Engineer: A tyrosine sits amid the helical face of our target, a DUF1707 domain-containing protein from Actinomycetes.

The target sequence is: MDAERGRIRAGDADRESTVRSLQRGLAQGRLTVQEYDERVRAAYAARTLGELAELTQDLPRDLW

The starting minibinder is: SKDYTVISIEYDEGNIVVKSKSLEDLLSKLDAILKSGPKRLIIQIINEKDGNVYIYVFKGSRYESFKGKNLSMEEVIKKLKELIEKLR

Computed backbone of the complex, before any changes:
């Protein structure tokens, strides 16, 4: 993630998008339920886009 | 490996979008989620083979969750309604 963009504060839609990515990781067997739970908690504690991106950096992105 | 049952509902200003694989079809469409509705909810229920059940309700900048074991469908519904009320 671009460092400048990573400092932007996360909004509600950003957290929801992060949760959807985590849900796909869980459904694809890439996360255990425990890991999923921990990352959901972290997503709702995150304050910036950079912090959210860290939670999904090891998961594939949609097509792009 | 574990079987997961994941059910997501998005409810936005009176529109209900249900992607249920069931759970009884979610459940009566959850009383028209819940009759008045929060602008947008995402509901997820995970039922593992070992009997662990996880329920999440996400709304905007908040979420509520519950973990239980060997829950009946009636217990899941009751707990789900409780979580949704906490987010009103």
């Amino acid at each position: 993630m671009d460092a400048e963009r990573g400092r932007i504060r996360a909004g509600d839609a950003d957290r929801e998008s992060t949760v959807r990515s985590l849900q796909r990781g869980l459904a694809q067997g890439r996360l255990t339920v425990q890991e999923y739970d921990e990352r959901v908690r972290a997503a709702y504690a995150a304050r910036t886009l950079g912090e959210l991106a860290e939670l999904t950096q090891d998961l594939p992105r949609d097509l792009w | 490996s574990k079987d997961y049952t994941v059910i997501s509902i998005e409810y936005d200003e009176g529109n209900i979008v249900v992607k249920s694989k069931s759970l009884e079809d979610l459940l009566s469409k959850l009383d028209a989620i819940l009759k008045s509705g929060p602008k947008r909810l995402i509901i997820q229920i995970i039922n593992e083979k070992d009997g662990n059940v996880y329920i999440y309700v996400f709304k905007g900048s908040r979420y509520e969750s519950f973990k239980g074991k060997n829950l009946s469908m009636e217990e899941v519904i009751k707990k789900l309604k409780e979580l949704i009320e906490k987010l009103r």

Analyst: All structures and binding changes here are computed predictions, not measurements.

Engineer: Binder R40 forms a salt bridge with target E16, close to the like-charged R20. Does the R40W variant retain less affinity than the start?

Analyst: Yes, far less is predicted, and no reliable bound arrangement emerges. A bulky ring may suit this charged patch poorly. The start remains the current lead.

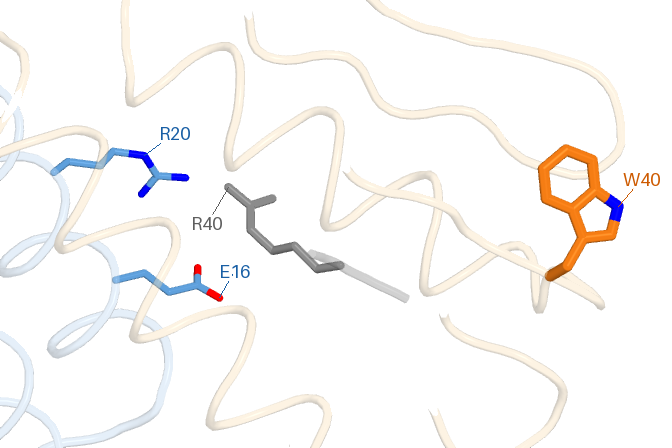
R40W on the earlier pose near target E16 and R20, with the old side chain gray, the new orange and target residues blue. Throughout, dashed lines are the polar contacts of just the one model drawn; a bond that most other predictions lack is treated as absent in the text.

Engineer: How does reversing that same arginine's charge, R40E, affect the bound state?

Analyst: Its predicted stability is about the same, so R40 stays. The glutamate finds no lasting partner, and binder I42 and I46 lose target E16 and L26, respectively. The salt bridge appears dispensable, which points to bulk as tryptophan's problem.

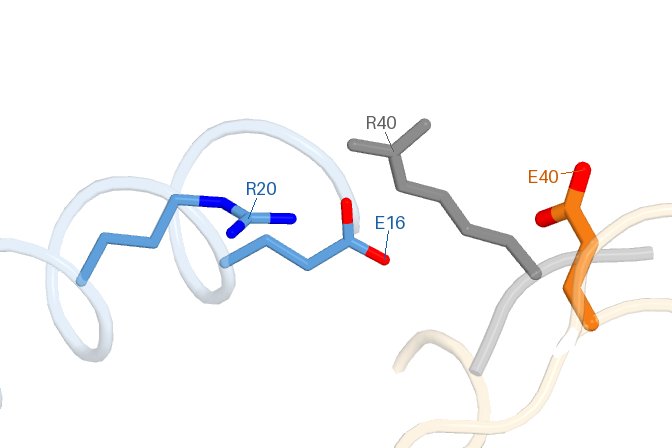
R40E beside target E16 and R20.

Engineer: Binder Y4 rests against target L26 and V33, while binder S61 makes a backbone hydrogen bond to target D12. With Y4F and S61N, is binding tightened or loosened?

Analyst: Neither, by the prediction, and neither edit is kept. F4 holds the same hydrophobic partners, while N61 only grazes target D12, R15 and Y44. The ring probably does position 4's main work.

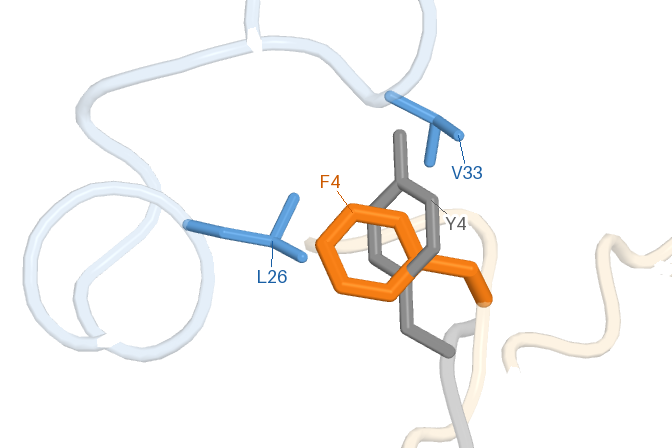
Y4F, overlaid on the new pose, with target L26 and V33.

Engineer: Binder E48 leans on target V33. Does E48D retain less affinity?

Analyst: No, predicted affinity holds level, and E48 stays. The shorter acid loses that contact, suggesting it contributes little.

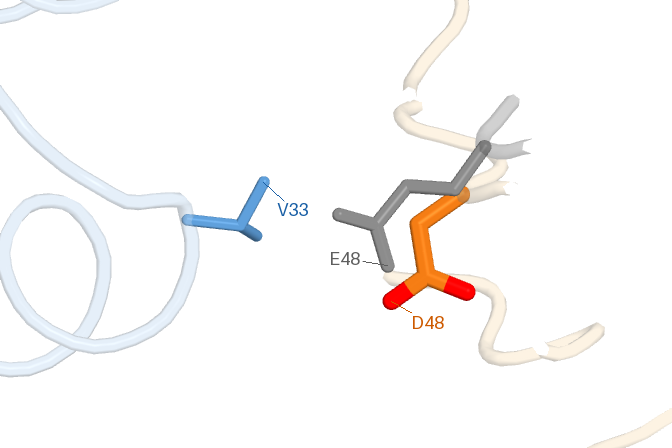
E48D near target V33.

Engineer: This step pairs A32E in the binder's helix with N47I in its third strand, both without steady target contact. What happens to the bound state?

Analyst: It is essentially unaltered in the model, presumably because neither replacement engages the target either. Both are dropped.

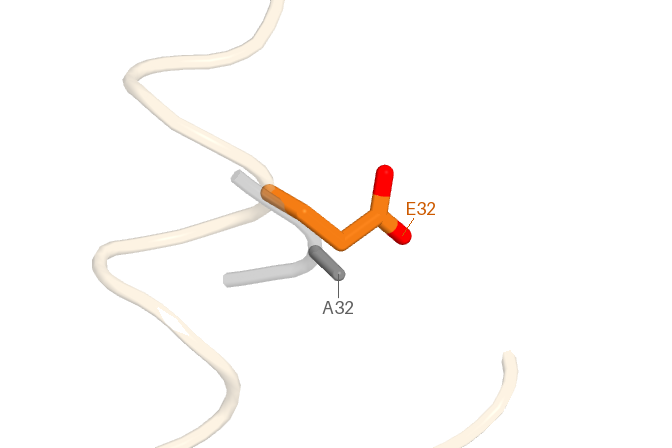
A32E, with no target residue close enough to show.

Engineer: Binder Y56 lies against target Y36 and hydrogen-bonds to D37. Does Y56N tighten or loosen binding?

Analyst: It loosens predicted binding, so Y56 stays. Asparagine holds neither partner, and binder Y63 leaves target V40 while gaining a hydrogen bond to R41. A small amide apparently cannot replace tyrosine's reach and surface.

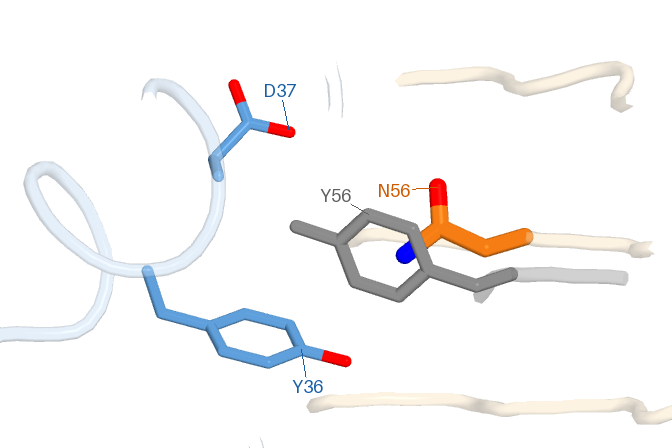
Y56N with target Y36 and D37.

Engineer: Binder E10 and R40 form salt bridges with target R20 and E16, respectively. Does E10Y with R40Y retain less affinity?

Analyst: Yes, much less in the model, and both are discarded. No dependable pose is found. Removing both bridges or crowding the patch with rings could be responsible, but the edits cannot be separated.

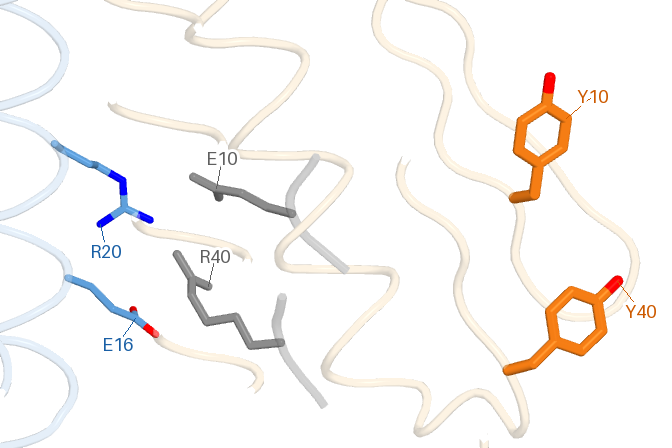
E10Y and R40Y on the earlier pose, with target E16 and R20.

Engineer: Binder K19 is in a loop, with no regular target partner. How does K19D affect the bound state?

Analyst: It is predicted to be stabilised, and K19D joins the current lead. The aspartate has no steady contact either, though binder R40 now also presses against target E16. The contacts leave the gain largely unexplained; an indirect charge or loop effect is possible.

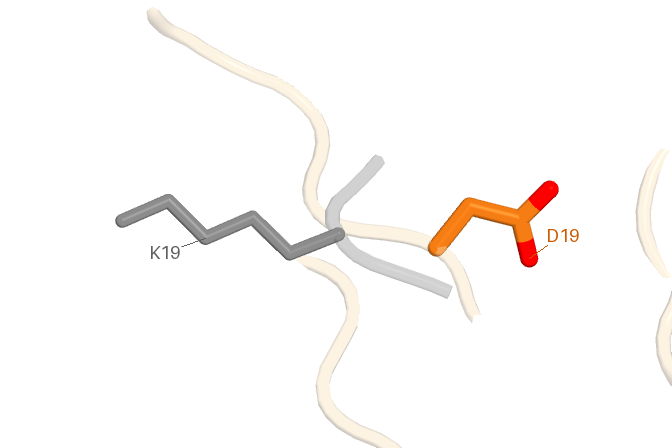
K19D, with no target residue near enough to draw.

Engineer: Binder Y63 covers target V40, R41 and Y44. With Y63L, is binding tighter or looser?

Analyst: Far looser, as computed, so Y63 stays. The variant cannot be placed with confidence. Leucine is hydrophobic too, but probably lacks the broad, flat surface to span those residues.

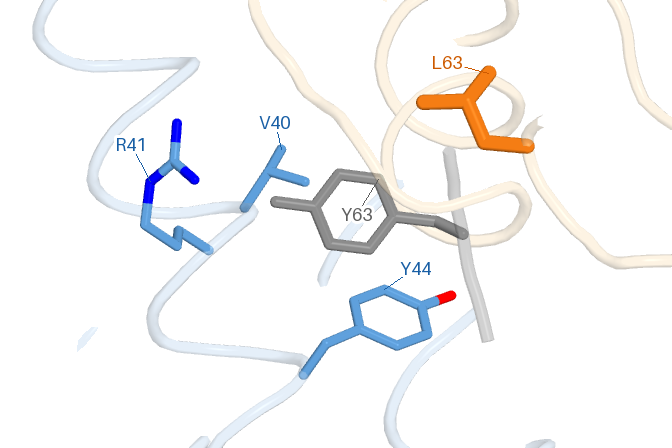
Y63L on the earlier pose, with target V40, R41 and Y44.

Engineer: Binder I7 has no steady contact, and binder Y54 meets target V33. Does I7Y with Y54W retain less affinity?

Analyst: No, it is predicted to hold more, and both are carried forward. W54 spans target V33, Q34 and D37, while Y7 stays out of contact and binder I46 loses target L26. The larger ring is a plausible cause, though neither edit is tested alone.

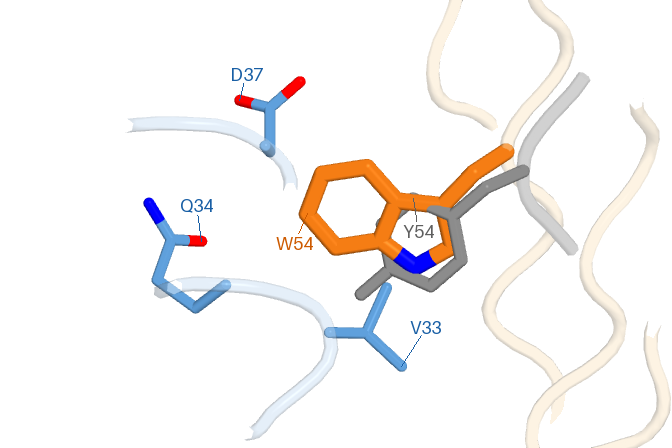
Y54W with target V33, Q34 and D37.

Engineer: Binder Q44, in the third strand, touches and hydrogen-bonds to target Y36. What does Q44N do to the bound state?

Analyst: It stabilises the modelled complex and enters the current lead. N44 keeps the hydrogen bond without the packing. Binder K2 gains target G29, binder V6 gains target Q23, and binder Y4 bonds to the target's L31 backbone, although W54 loses target Q34. The shorter amide may let the sheet settle closer.

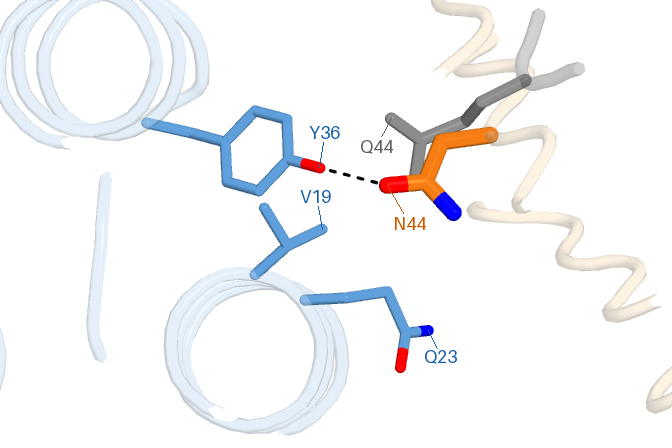
Q44N among target V19, Q23 and Y36.

Engineer: K21, in the binder's helix, has no lasting target contact. Does K21E tighten or loosen binding?

Analyst: Seemingly neither, in the model, so K21 stays. The glutamate finds no partner, and binder S8 loses target Q23. Extra negative charge does not appear to help everywhere.

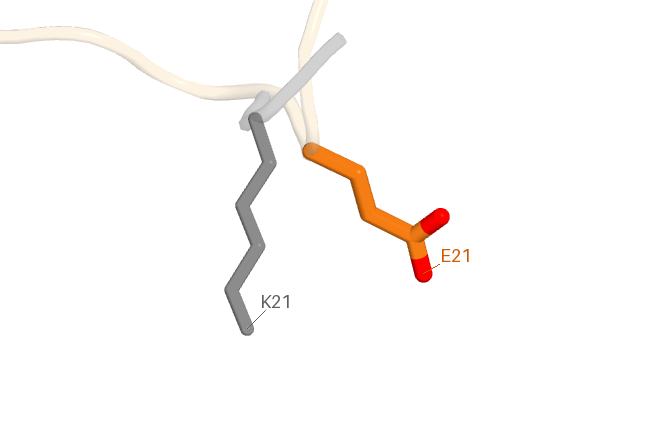
K21E, with no target residue within drawing range.

Engineer: Binder N44 bonds to target Y36, and the binder's loop residue G60 brushes target D12, E16 and Y44. Does N44L with G60N retain less affinity?

Analyst: Yes, far less is expected, and both are rejected. There is no trustworthy pose. Leucine's side chain cannot hydrogen-bond, and replacing glycine may strain the loop; either could matter.

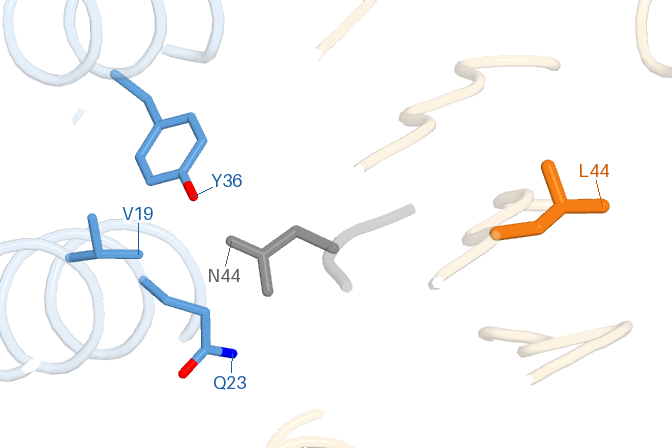
N44L on the earlier pose, with target V19, Q23 and Y36.

Engineer: N44T changes that same partner of target Y36, alongside Y63F in the ring over target V40, R41 and Y44. How does the bound state respond?

Analyst: It is strongly destabilised in the prediction, so the current lead stands. The binder shifts: T44 touches target Y36 and bonds to both it and Q23, while F63 loses target V40. Binder S8 trades packing for a hydrogen bond at target Q23, and binder K2 and V6 lose target A27 and Q23, respectively. Extra hydrogen bonds apparently fail to repay lost packing, but neither edit can be singled out.

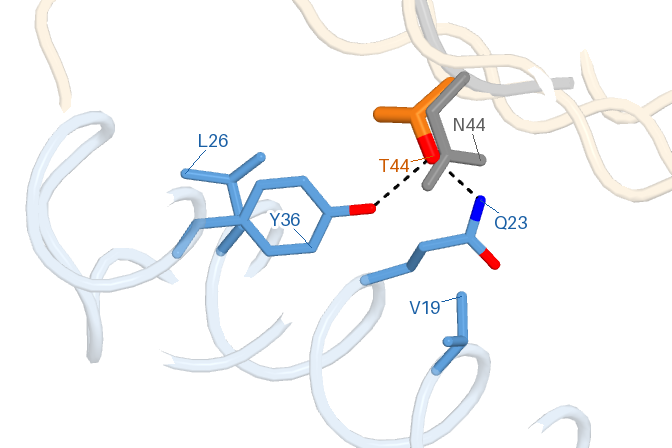
N44T with target V19, Q23, L26 and Y36.

Engineer: Binder I42 sits against target E16, and binder R62 skims target Y44. With I42M and R62Q, is binding tightened or loosened?

Analyst: Predicted binding hardly moves, and neither is kept. M42 adds target V19, Q62 still skims target Y44, and binder S8 loses target Q23. The small changes may cancel.

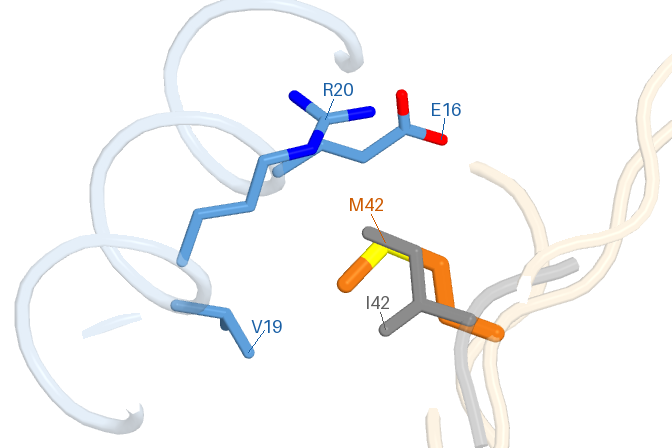
I42M beside target E16, V19 and R20.

Engineer: Binder S61 has its backbone bond to target D12. Does S61N alone retain less affinity?

Analyst: No, about the same is predicted, and S61 stays. The bond survives here, probably because it relies little on the side chain.

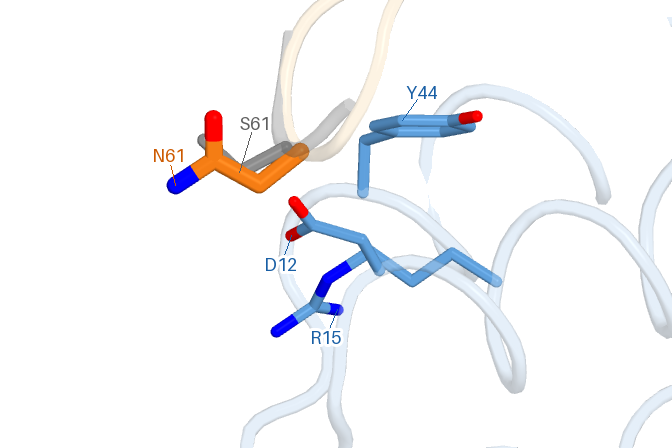
S61N with target D12, R15 and Y44.

Engineer: Binder D19 now just grazes target Q23. What is the impact of D19A on the bound state?

Analyst: The computed stability is much the same, so D19 stays. Alanine makes no steady contact. The earlier gain may therefore owe more to removing lysine than to adding an acid.

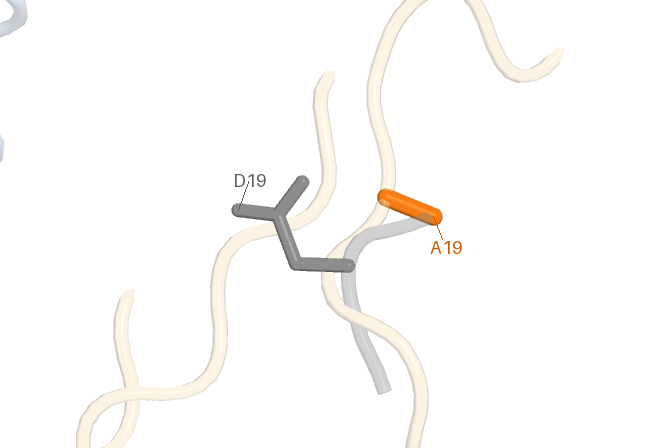
D19A, overlaid on the new pose, with no target residue close enough to show.

Engineer: Binder I46 nestles among target L26, V33 and Y36. Does I46W tighten or loosen binding?

Analyst: It loosens it, according to the model, and is dropped. W46 trades target V33 for Q23, binder K2 loses target G29, and binder V6 loses target Q23 and L26. The large ring probably displaces neighbouring packing.

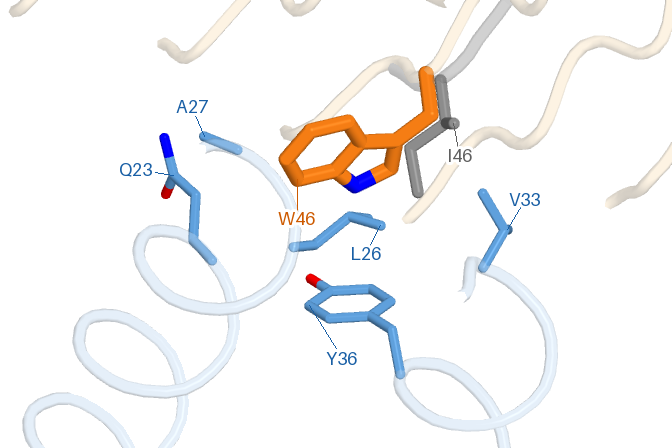
I46W with target Q23, L26, A27, V33 and Y36.

Engineer: Which design is best overall?

Analyst: The one carrying I7Y, K19D, Q44N and Y54W. It is predicted to bind far better than the start, with a confidently modelled interface.

Its sequence is: SKDYTVYSIEYDEGNIVVDSKSLEDLLSKLDAILKSGPKRLIINIINEKDGNVWIYVFKGSRYESFKGKNLSMEEVIKKLKELIEKLR

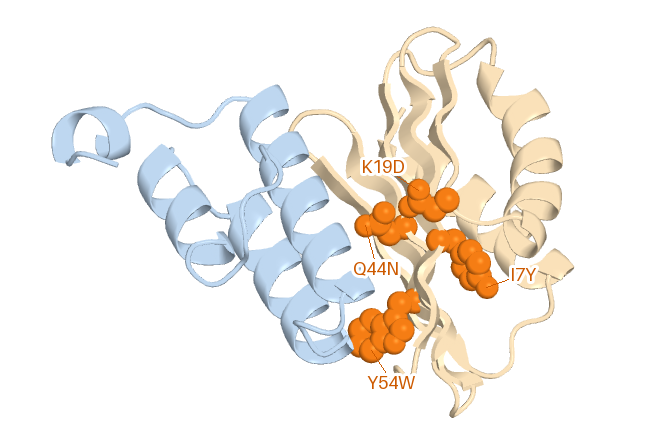
The final complex, with the target pale blue, the binder pale orange and side chains changed from the start as orange spheres.

Engineer: What does this target want from a binder?

Analyst: The predictions favor a sheet laid across its helices. Binder Y4 and a moderately sized I46 cover target L26 and V33, and a short amide at binder position 44 bonds to target Y36. Aromatics carry much of the rest: binder W54, which arrives together with Y7, meets target V33 and D37; binder Y56 meets target Y36, D37 and V40; and binder F58 and Y63 share target V40 and Y44. Binder E10 and R40 pair with target R20 and E16, though the latter bridge seems optional.

On the binder, the predictions argue against large rings at 40 and 46, smaller nonaromatic residues at 56 and 63, and lysine at 19. Leucine and threonine at 44 also look risky, though both appear only alongside other edits.